Minibinder against dephospho-CoA kinase: substitution notes

The target is dephospho-CoA kinase, the enzyme that carries out the last step of coenzyme A synthesis; the chain shown may be one domain of it. The binder is a 77-residue minibinder.

Target sequence: MLKVGITGGIGSGKTTICKIFETLGVPVFYADTVAKEIMVNDAILIQGVKDTFGKESYLPGDILNNKHIAGIVFNDAGELAKLNGLVHPAVFRAFDNWVIQLPEKVPYILKEAALLFESGSYKMCDKNILVTAPLELKLDRVMKRDGVTADQVKARMDKQFTDEKKIQMADYLIKNNETDSLINQVMDLHQLFLNTKP

Starting binder sequence: SKFFLDATLEFYDKKTGEEVSIDISTIKNKEQLKELLDALNMLFGSDDDDDDEFEAMVEAILDKVSEEFGDDDLFSN

This is the structural model for those sequences.
Amino acid sequence: MLKVGITGGIGSGKTTICKIFETLGVPVFYADTVAKEIMVNDAILIQGVKDTFGKESYLPGDILNNKHIAGIVFNDAGELAKLNGLVHPAVFRAFDNWVIQLPEKVPYILKEAALLFESGSYKMCDKNILVTAPLELKLDRVMKRDGVTADQVKARMDKQFTDEKKIQMADYLIKNNETDSLINQVMDLHQLFLNTKP
Amino acid sequence: SKFFLDATLEFYDKKTGEEVSIDISTIKNKEQLKELLDALNMLFGSDDDDDDEFEAMVEAILDKVSEEFGDDDLFSN
């Protein structure tokens, strides 16, 4: 089974691309969503978090107390390592359980993650997709929301060296723009991945 | 093992309306940066493609770290 990472920055439309792949019958593991869910649903993880960071880690109604945990782990690298030492095994359990529930002959899956390259999780994938959007679309969204000019947004974005690095690291690009068919790009990759060995 | 990042970053968590402080001076190597990014994304990341405040904070962290480690160290292993 081929594992394909997929990511995209703000305004890229990676969720839309993932939905197109799902329409073709491709299973998608939404890693960031799963990580948040298991913090309140995985009994081993919940008990570990309470034992390590106190019962104040959870609010009434089984709601994660993000401020309590953040106040501990973002000021102490040892405490940060303890949190990840609990979370990473729980994410692996969730992924393994998700794979077991897949149809027996699934040729490939997508793993969607916001920080695919930054976290190093791309190394666990056989191929990696970067979803891009035109700068104009990203600028328009920020301009409307913040009430600022294009030049003001561009000044904040000039330090986006990581986009160039991500393009170099990705195996494939999907361009979410007004001129290129998203469906055709997804279909081309779909055929490629059906014929790609892990 | 490398060296000390001398910065504390503040950001506003839109979901809770609270200010969150991150001491990135505790990051001394690539593994600790990865751990920080994983925890940040788990606690404060969004499925919403237009959470640009979270993205800007991640970029600020990466900018600080690349000044100390260089881009190739961040993405090479």

The structures and the outcomes on this page are all computed, and no binding has been measured.

The site on the target has two characters. One part is largely apolar: I69, A70, F74, L80, A81 and L83, with A35, M39 and V87 close by. The other is rich in positive charge: K14 beside the glycine-rich loop (G11, G13), then R145, R156, K159 and K165, with K123 at another edge. The binder lays its helix 1 (roughly residues 30 to 44) along the apolar part. Its acidic loop (47 to 51) and the start of helix 2 face K14, R145 and the target's I10. Strand 2 reaches F74, and helix 3 lies near K165. Each variant below is compared with the reference, meaning the best design so far, which at first is the starting binder.

The first variant is F44M + F75D. Bearing these substitutions, the binder is predicted to bind the target with about the same strength, so the reference stays as it is. F44, on helix 1, lies against the target's N66, A70 and F74; M44 keeps only a slight touch on F74. F75, on helix 3, covers F117, K165 and M169, while D75 keeps K165 alone. An acid next to a lysine is a sensible pairing, which may offset some of the lost aromatic contact. The pair doesn't show what either substitution does alone.

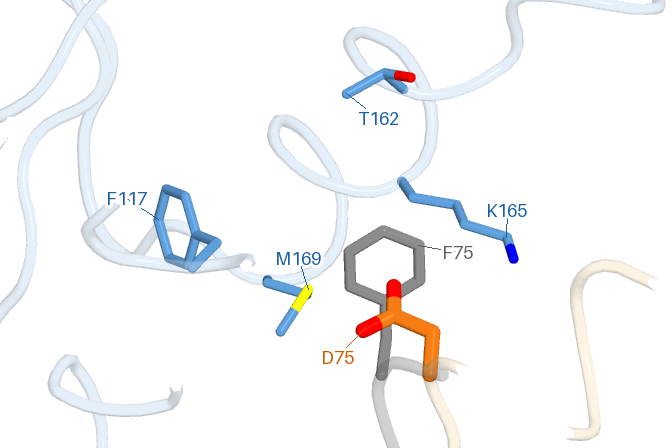
F75D with target residues F117, T162, K165 and M169; the old side chain is gray, the new one orange and the target's residues blue. Here and below, any dashes link polar atoms that lie close in one sampled model; the text follows the consensus of the predictions, so the two can differ.

Next is K34E, a single substitution on helix 1. This variant is predicted to bind the target more tightly than the reference, and it becomes the new reference. K34 rests against the target's S119, with the positively charged K123 nearby. E34 keeps S119, adds G120 and forms a salt bridge with K123. The likely reason is charge: an acid suits this lysine where another lysine does not. The gain comes even though F75 loses its contacts with F117 and Y122.

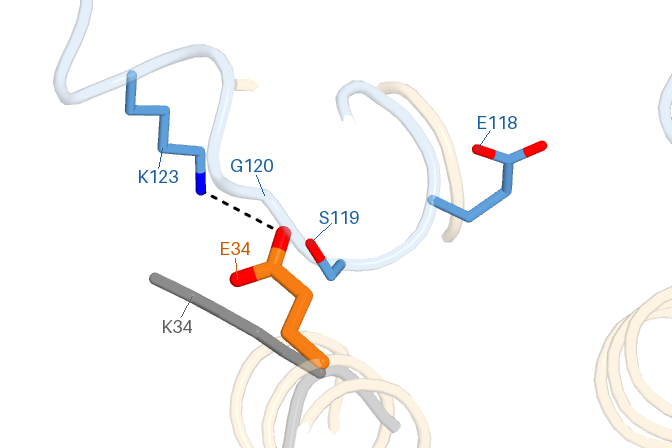
K34E with target residues E118, S119, G120 and K123.

A39N + L43T changes two helix 1 residues that face the apolar patch. With both in place, the binder is predicted to underperform the reference by a wide margin, and neither is kept. A39 sits against the target's F74; L43 covers I69 and F74, and its backbone hydrogen-bonds to N66. The variant's model is too uncertain at both positions for new contacts to be read. A plausible reason is that both substitutions put polar side chains where the target offers mostly apolar surface.

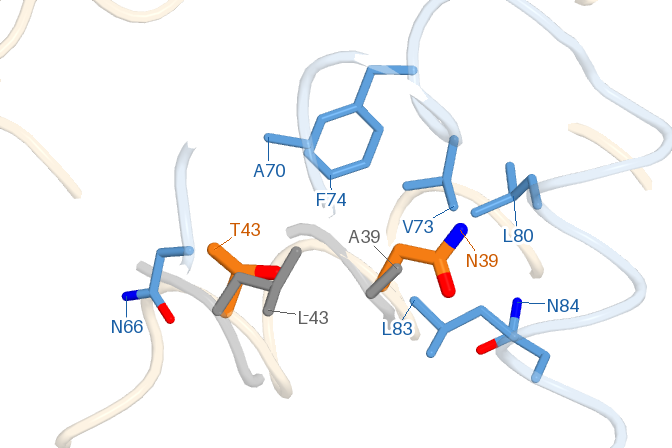
L43T and A39N, the variant laid onto the earlier design's pose, with target residues N66, A70, V73, F74, L80, L83 and N84.

I22L is a small change on strand 2. Bearing it, the binder is predicted to bind the target with unchanged strength, and the reference stays. I22 lies against the target's F74, and so does L22. The two side chains are equally apolar and the same size, which probably explains the tie. L43 also picks up N66 in this model.

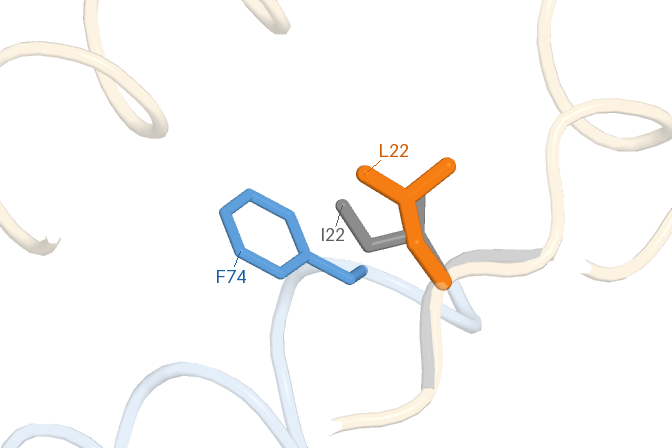
I22L with target residue F74.

E35Q + A56D pairs a helix 1 position with one on helix 2. This variant is predicted to bind more tightly than the reference, and both substitutions are carried forward. E35 touches the target's L80, and its backbone hydrogen-bonds to N84. Q35 keeps both and also reaches A81 and N84. Position 56 grazes R156 before and after. Glutamine may suit this spot because it carries no charge into a largely apolar neighborhood, but the two substitutions aren't separated here.

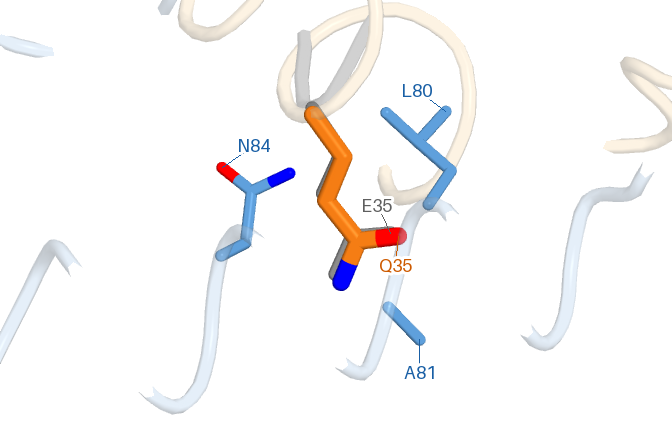
E35Q with target residues L80, A81 and N84.

I22L + E59S brings back the strand 2 leucine and adds a helix 2 change. With the pair in place, the binder is predicted to underperform the reference, and neither is kept. L22 again lies against F74. E59 contacts the target's Q160; S59 contacts K159 and Q160, and its side chain hydrogen-bonds to the backbone of both. On paper that is a gain, so the contacts don't explain the result. I22L alone was neutral earlier, which turns suspicion toward E59S without proving it.

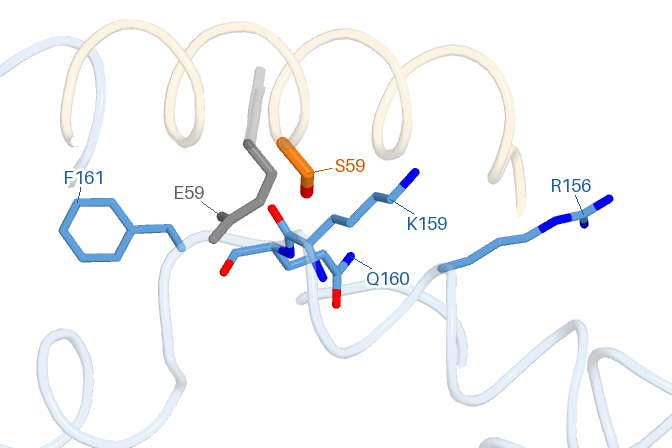
E59S with target residues R156, K159, Q160 and F161.

E34K + D56A returns two positions to their starting residues. Bearing these substitutions, the binder is predicted to bind the target less strongly, so E34 and D56 stay. K34 touches the target's S119 and G120 but again places like charge near K123. A56 loses the light touch D56 had on R156. Repulsion at K123 is the likelier cause, in line with K34E on its own, though D56A may contribute.

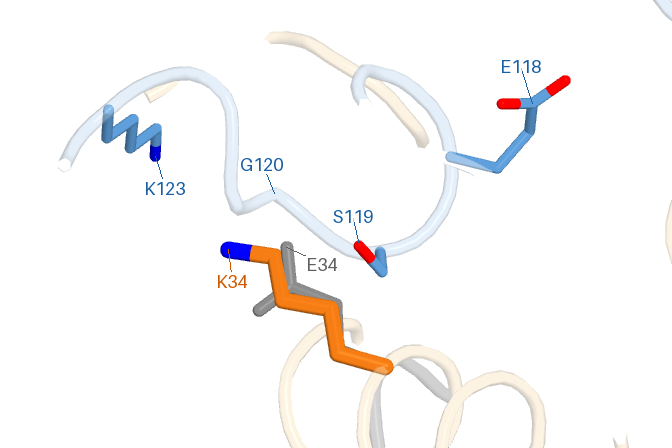
E34K with target residues E118, S119, G120 and K123.

S1E + F75Y changes the first residue and helix 3. This variant is predicted to bind less tightly than the reference, and neither substitution is kept. Position 1 has no lasting contact with the target in either form. F75 lies against F161, K165 and M169, whereas Y75 only grazes K165. The lost aromatic and apolar contact is a reasonable explanation, although S1E was changed at the same time.

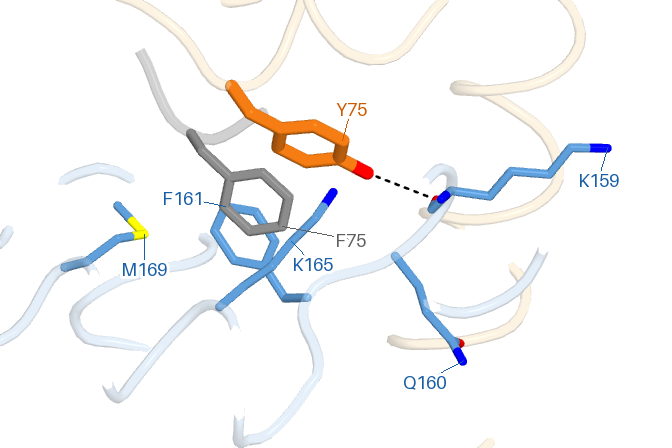
F75Y with target residues K159, Q160, F161, K165 and M169.

T26H + M42V joins a loop position to the middle of helix 1. With both in place, the binder is predicted to underperform the reference, which is retained. M42 reaches A35, M39, L83 and V87 on the target; V42 reaches only M39. H26 trades T26's contact with N75 for one with A77, and Q35 loses A81 and N84. Valine is shorter than methionine, which probably leaves part of the apolar pocket unfilled, but T26H can't be ruled out as a cause.

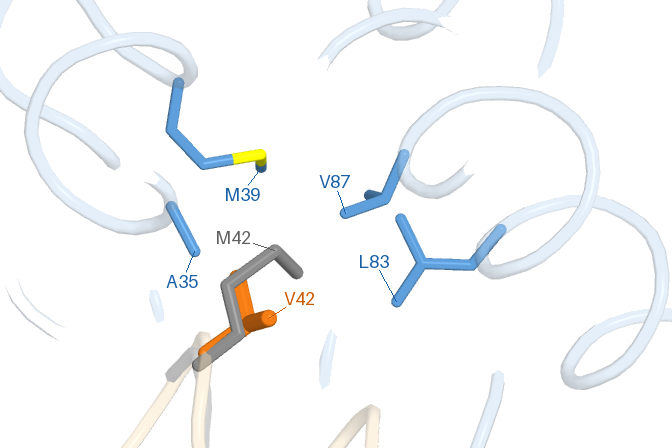
M42V with target residues A35, M39, L83 and V87.

T26V + D49S changes two loops. Bearing these substitutions, the binder is predicted to bind the target less strongly, and neither is kept. V26 keeps T26's contact with the target's N75. D49 lies along K14 and shares a backbone-to-backbone hydrogen bond with G11; S49 loses that bond and just brushes K14. Serine has no negative charge to offer the lysine, so D49S is the likelier culprit, though the pair leaves this open.

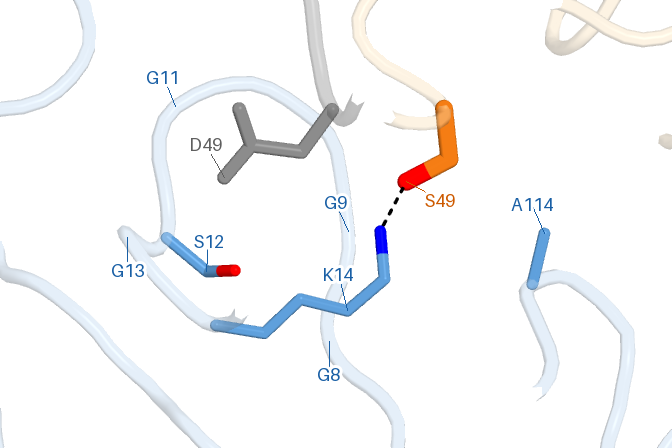
D49S with target residues G8, G9, G11, S12, G13, K14 and A114.

E34H + F54K changes one residue on helix 1 and one on helix 2. This variant is predicted to bind far less tightly than the reference, and both are dropped. E34 contacts the target's S119; H34 shifts to E118, contacting it and hydrogen-bonding to its backbone. F54 lies against L115, while K54 only skims D32 and A114. Swapping an aromatic ring for a charged chain beside a leucine probably costs a good deal, but the shares of the two substitutions are unknown.

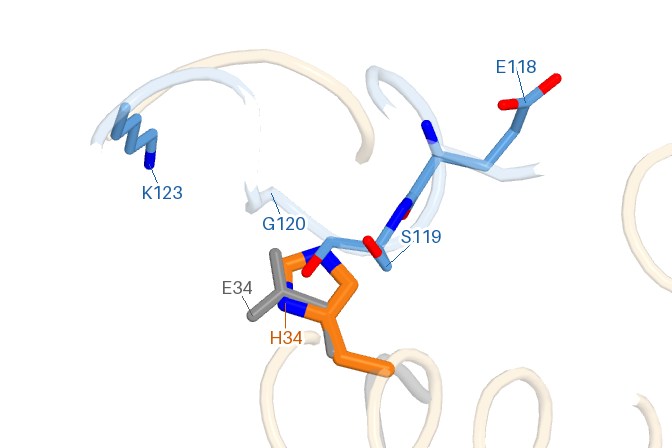
E34H with target residues E118, S119, G120 and K123.

Q35L + F54S revisits helix 1 and the same helix 2 phenylalanine. With both in place, the binder is predicted to underperform the reference, so Q35 and F54 stay. L35 keeps every listed contact of Q35: L80, A81 and N84, plus the backbone hydrogen bond to N84. S54 loses L115 and has no lasting contact with the target. The contacts therefore point to the missing phenylalanine, without clearing Q35L.

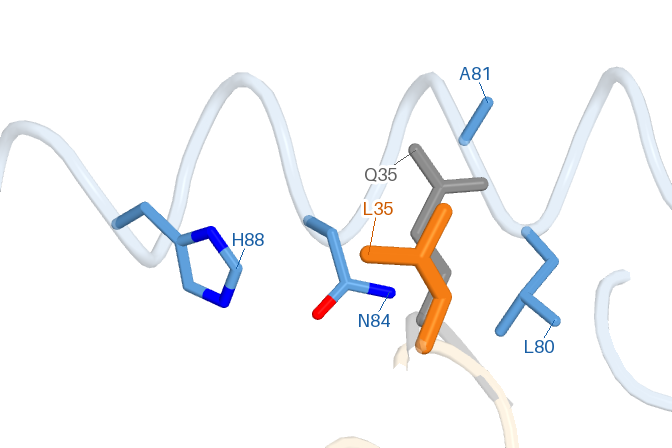
Q35L with target residues L80, A81, N84 and H88.

D51W is a single, large change in the acidic loop. Bearing it, the binder is predicted to bind the target less strongly, and it is not kept. D51 only grazes the target's R145, whereas W51 covers I10, V142, V153 and R156. In exchange, D52 loses its contact with I10, and E55 loses its side-chain hydrogen bond to the backbone of I10. The bulky ring seems to win its contacts at its neighbors' expense.

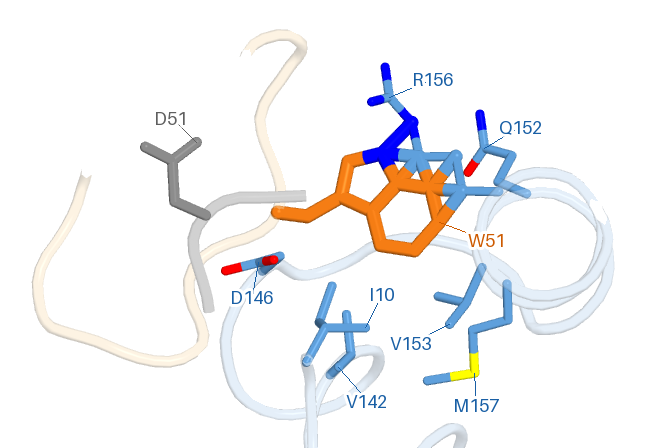
D51W with target residues I10, V142, D146, Q152, V153, R156 and M157.

D52Y + E55F puts two aromatic residues at the start of helix 2. This variant is predicted to bind about as tightly as the reference, which is retained. D52 contacts I10 and has a salt bridge with R145. Y52 contacts I10, V142, D146 and R156, while the binder's D48 takes up the salt bridge with R145. F55 reaches A114 but gives up E55's contacts with G9 and I10 and its hydrogen bond to the I10 backbone. Gains at 52 may be balanced by losses at 55.

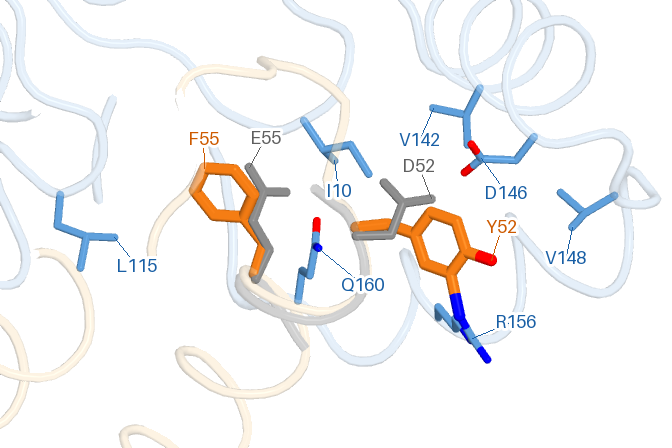
D52Y and E55F with target residues I10, L115, V142, D146, V148, R156 and Q160.

D52Y + L62I keeps the tyrosine and leaves E55 alone. With the pair in place, the binder is predicted to outperform the reference, and both are carried forward. Y52 contacts I10, V142 and R156 and hydrogen-bonds to R156, replacing D52's salt bridge with R145. I62 contacts E118 where L62 contacted F161. Tyrosine probably suits this mixed spot because it has both an apolar ring and a polar hydroxyl, but the effect of L62I isn't isolated.

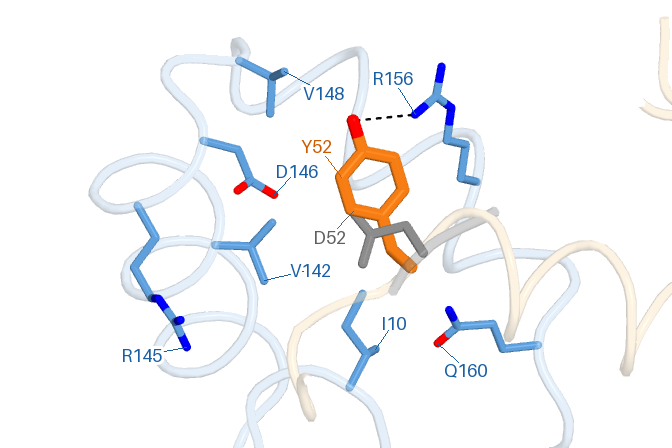
D52Y with target residues I10, V142, R145, D146, V148, R156 and Q160.

T26I + D49E + E55Y + E59S changes two loop positions and two on helix 2. Bearing all four, the binder is predicted to bind the target more strongly, and all four join the reference. I26 extends T26's contact with N75 to F74, D76 and A77. E49 keeps D49's contacts with K14 and T15 and adds a salt bridge with K14. Y55 holds I10 and adds A114 and L115, but loses E55's hydrogen bond to I10. S59 keeps Q160 and loses K159 and F161. More apolar contact at 26 and 55 may help, but no single substitution can be credited.

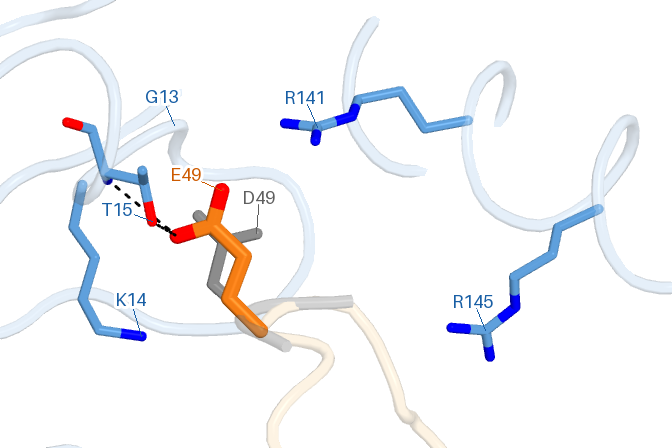
D49E with target residues G13, K14, T15, R141 and R145.

I26Y tests that loop position alone. This variant is predicted to bind less tightly than the reference, so I26 stays. I26 contacts the target's F74, N75, D76 and A77. Y26 keeps N75 and A77 and gains L80, but loses F74 and D76, and V20 loses F74 as well. Tyrosine's larger, partly polar side chain seems a poorer match here than compact isoleucine.

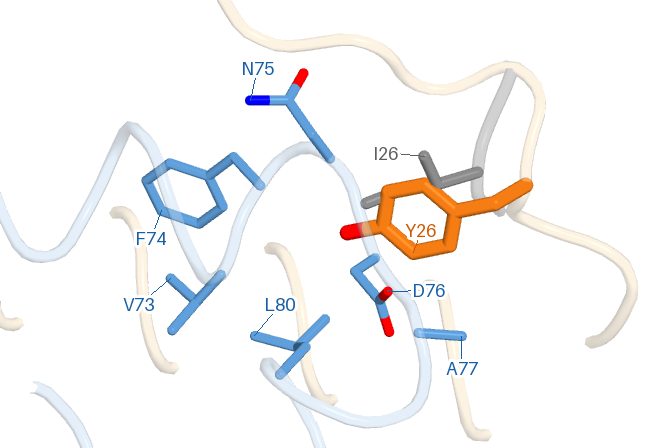
I26Y with target residues V73, F74, N75, D76, A77 and L80.

I22L + D38T pairs the strand 2 leucine with a change on helix 1. With both in place, the binder is predicted to match the reference, which stays as it is. L22 keeps F74. D38 only skims N84, H88 and S119; T38 skims N84 and S119. A position with so little contact probably has little to lose. Elsewhere A39 lets go of F74, while the binder's N77 gains a hydrogen bond to Y122.

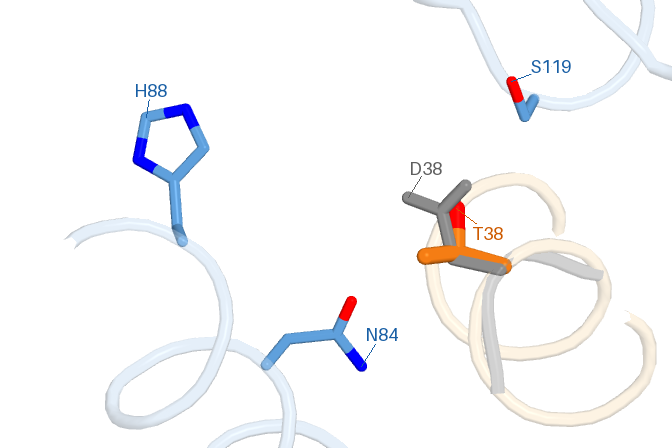
D38T with target residues N84, H88 and S119.

The best design overall is therefore the reference that carries T26I, K34E, E35Q, D49E, D52Y, E55Y, A56D, E59S and L62I. It is predicted to bind far more strongly than the starting binder.

Best binder sequence: SKFFLDATLEFYDKKTGEEVSIDISIIKNKEQLEQLLDALNMLFGSDDEDDYEFYDMVSAIIDKVSEEFGDDDLFSN

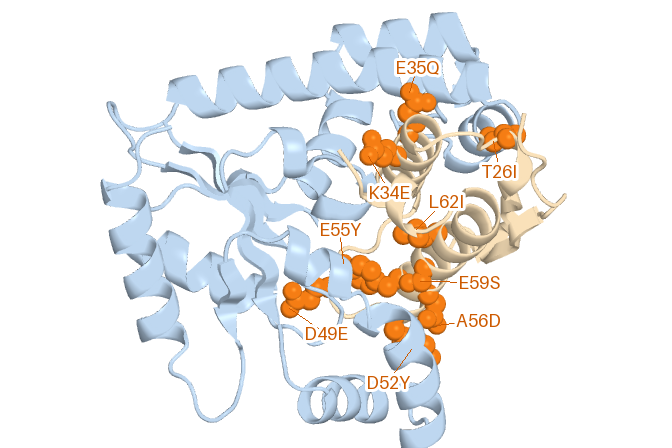
The whole final complex, target pale blue and binder pale orange, with the side chains that differ from the start as orange spheres.

What the predictions favor for this target starts with an apolar helix 1. L36, A39, L40, M42 and L43 cover the target's F74, L80, I69, M39, L83 and V87. Polar residues at 39 and 43 together are strongly disfavored, and a shorter side chain at 42 looks unhelpful. Position 22 needs an apolar residue, and isoleucine or leucine serves equally well. At 26, isoleucine is favored over tyrosine; its advantage over threonine was seen only within a group.

Charge matters at the edges. Near K123, position 34 favors glutamate over lysine, the clearest charge lesson here. Near K14, position 49 seems to want an acid, since the variant with serine there fares worse. Glutamine at 35 has support, but only alongside A56D.

On helix 2, position 54 appears to need its phenylalanine against L115, as both variants lacking it fare worse, each with a second change. Tyrosine at 52 suits the mixed surface of I10, V142 and R156; it is neutral in one pair and favorable in another. Tyrosine at 55 is supported only as part of a group. Tryptophan at 51 is best avoided, since it disturbs its neighbors. Positions 59 and 75 remain unsettled: serine at 59 appears in both a weaker and a stronger variant, and at 75 the aspartate pair is neutral while the tyrosine pair is weaker.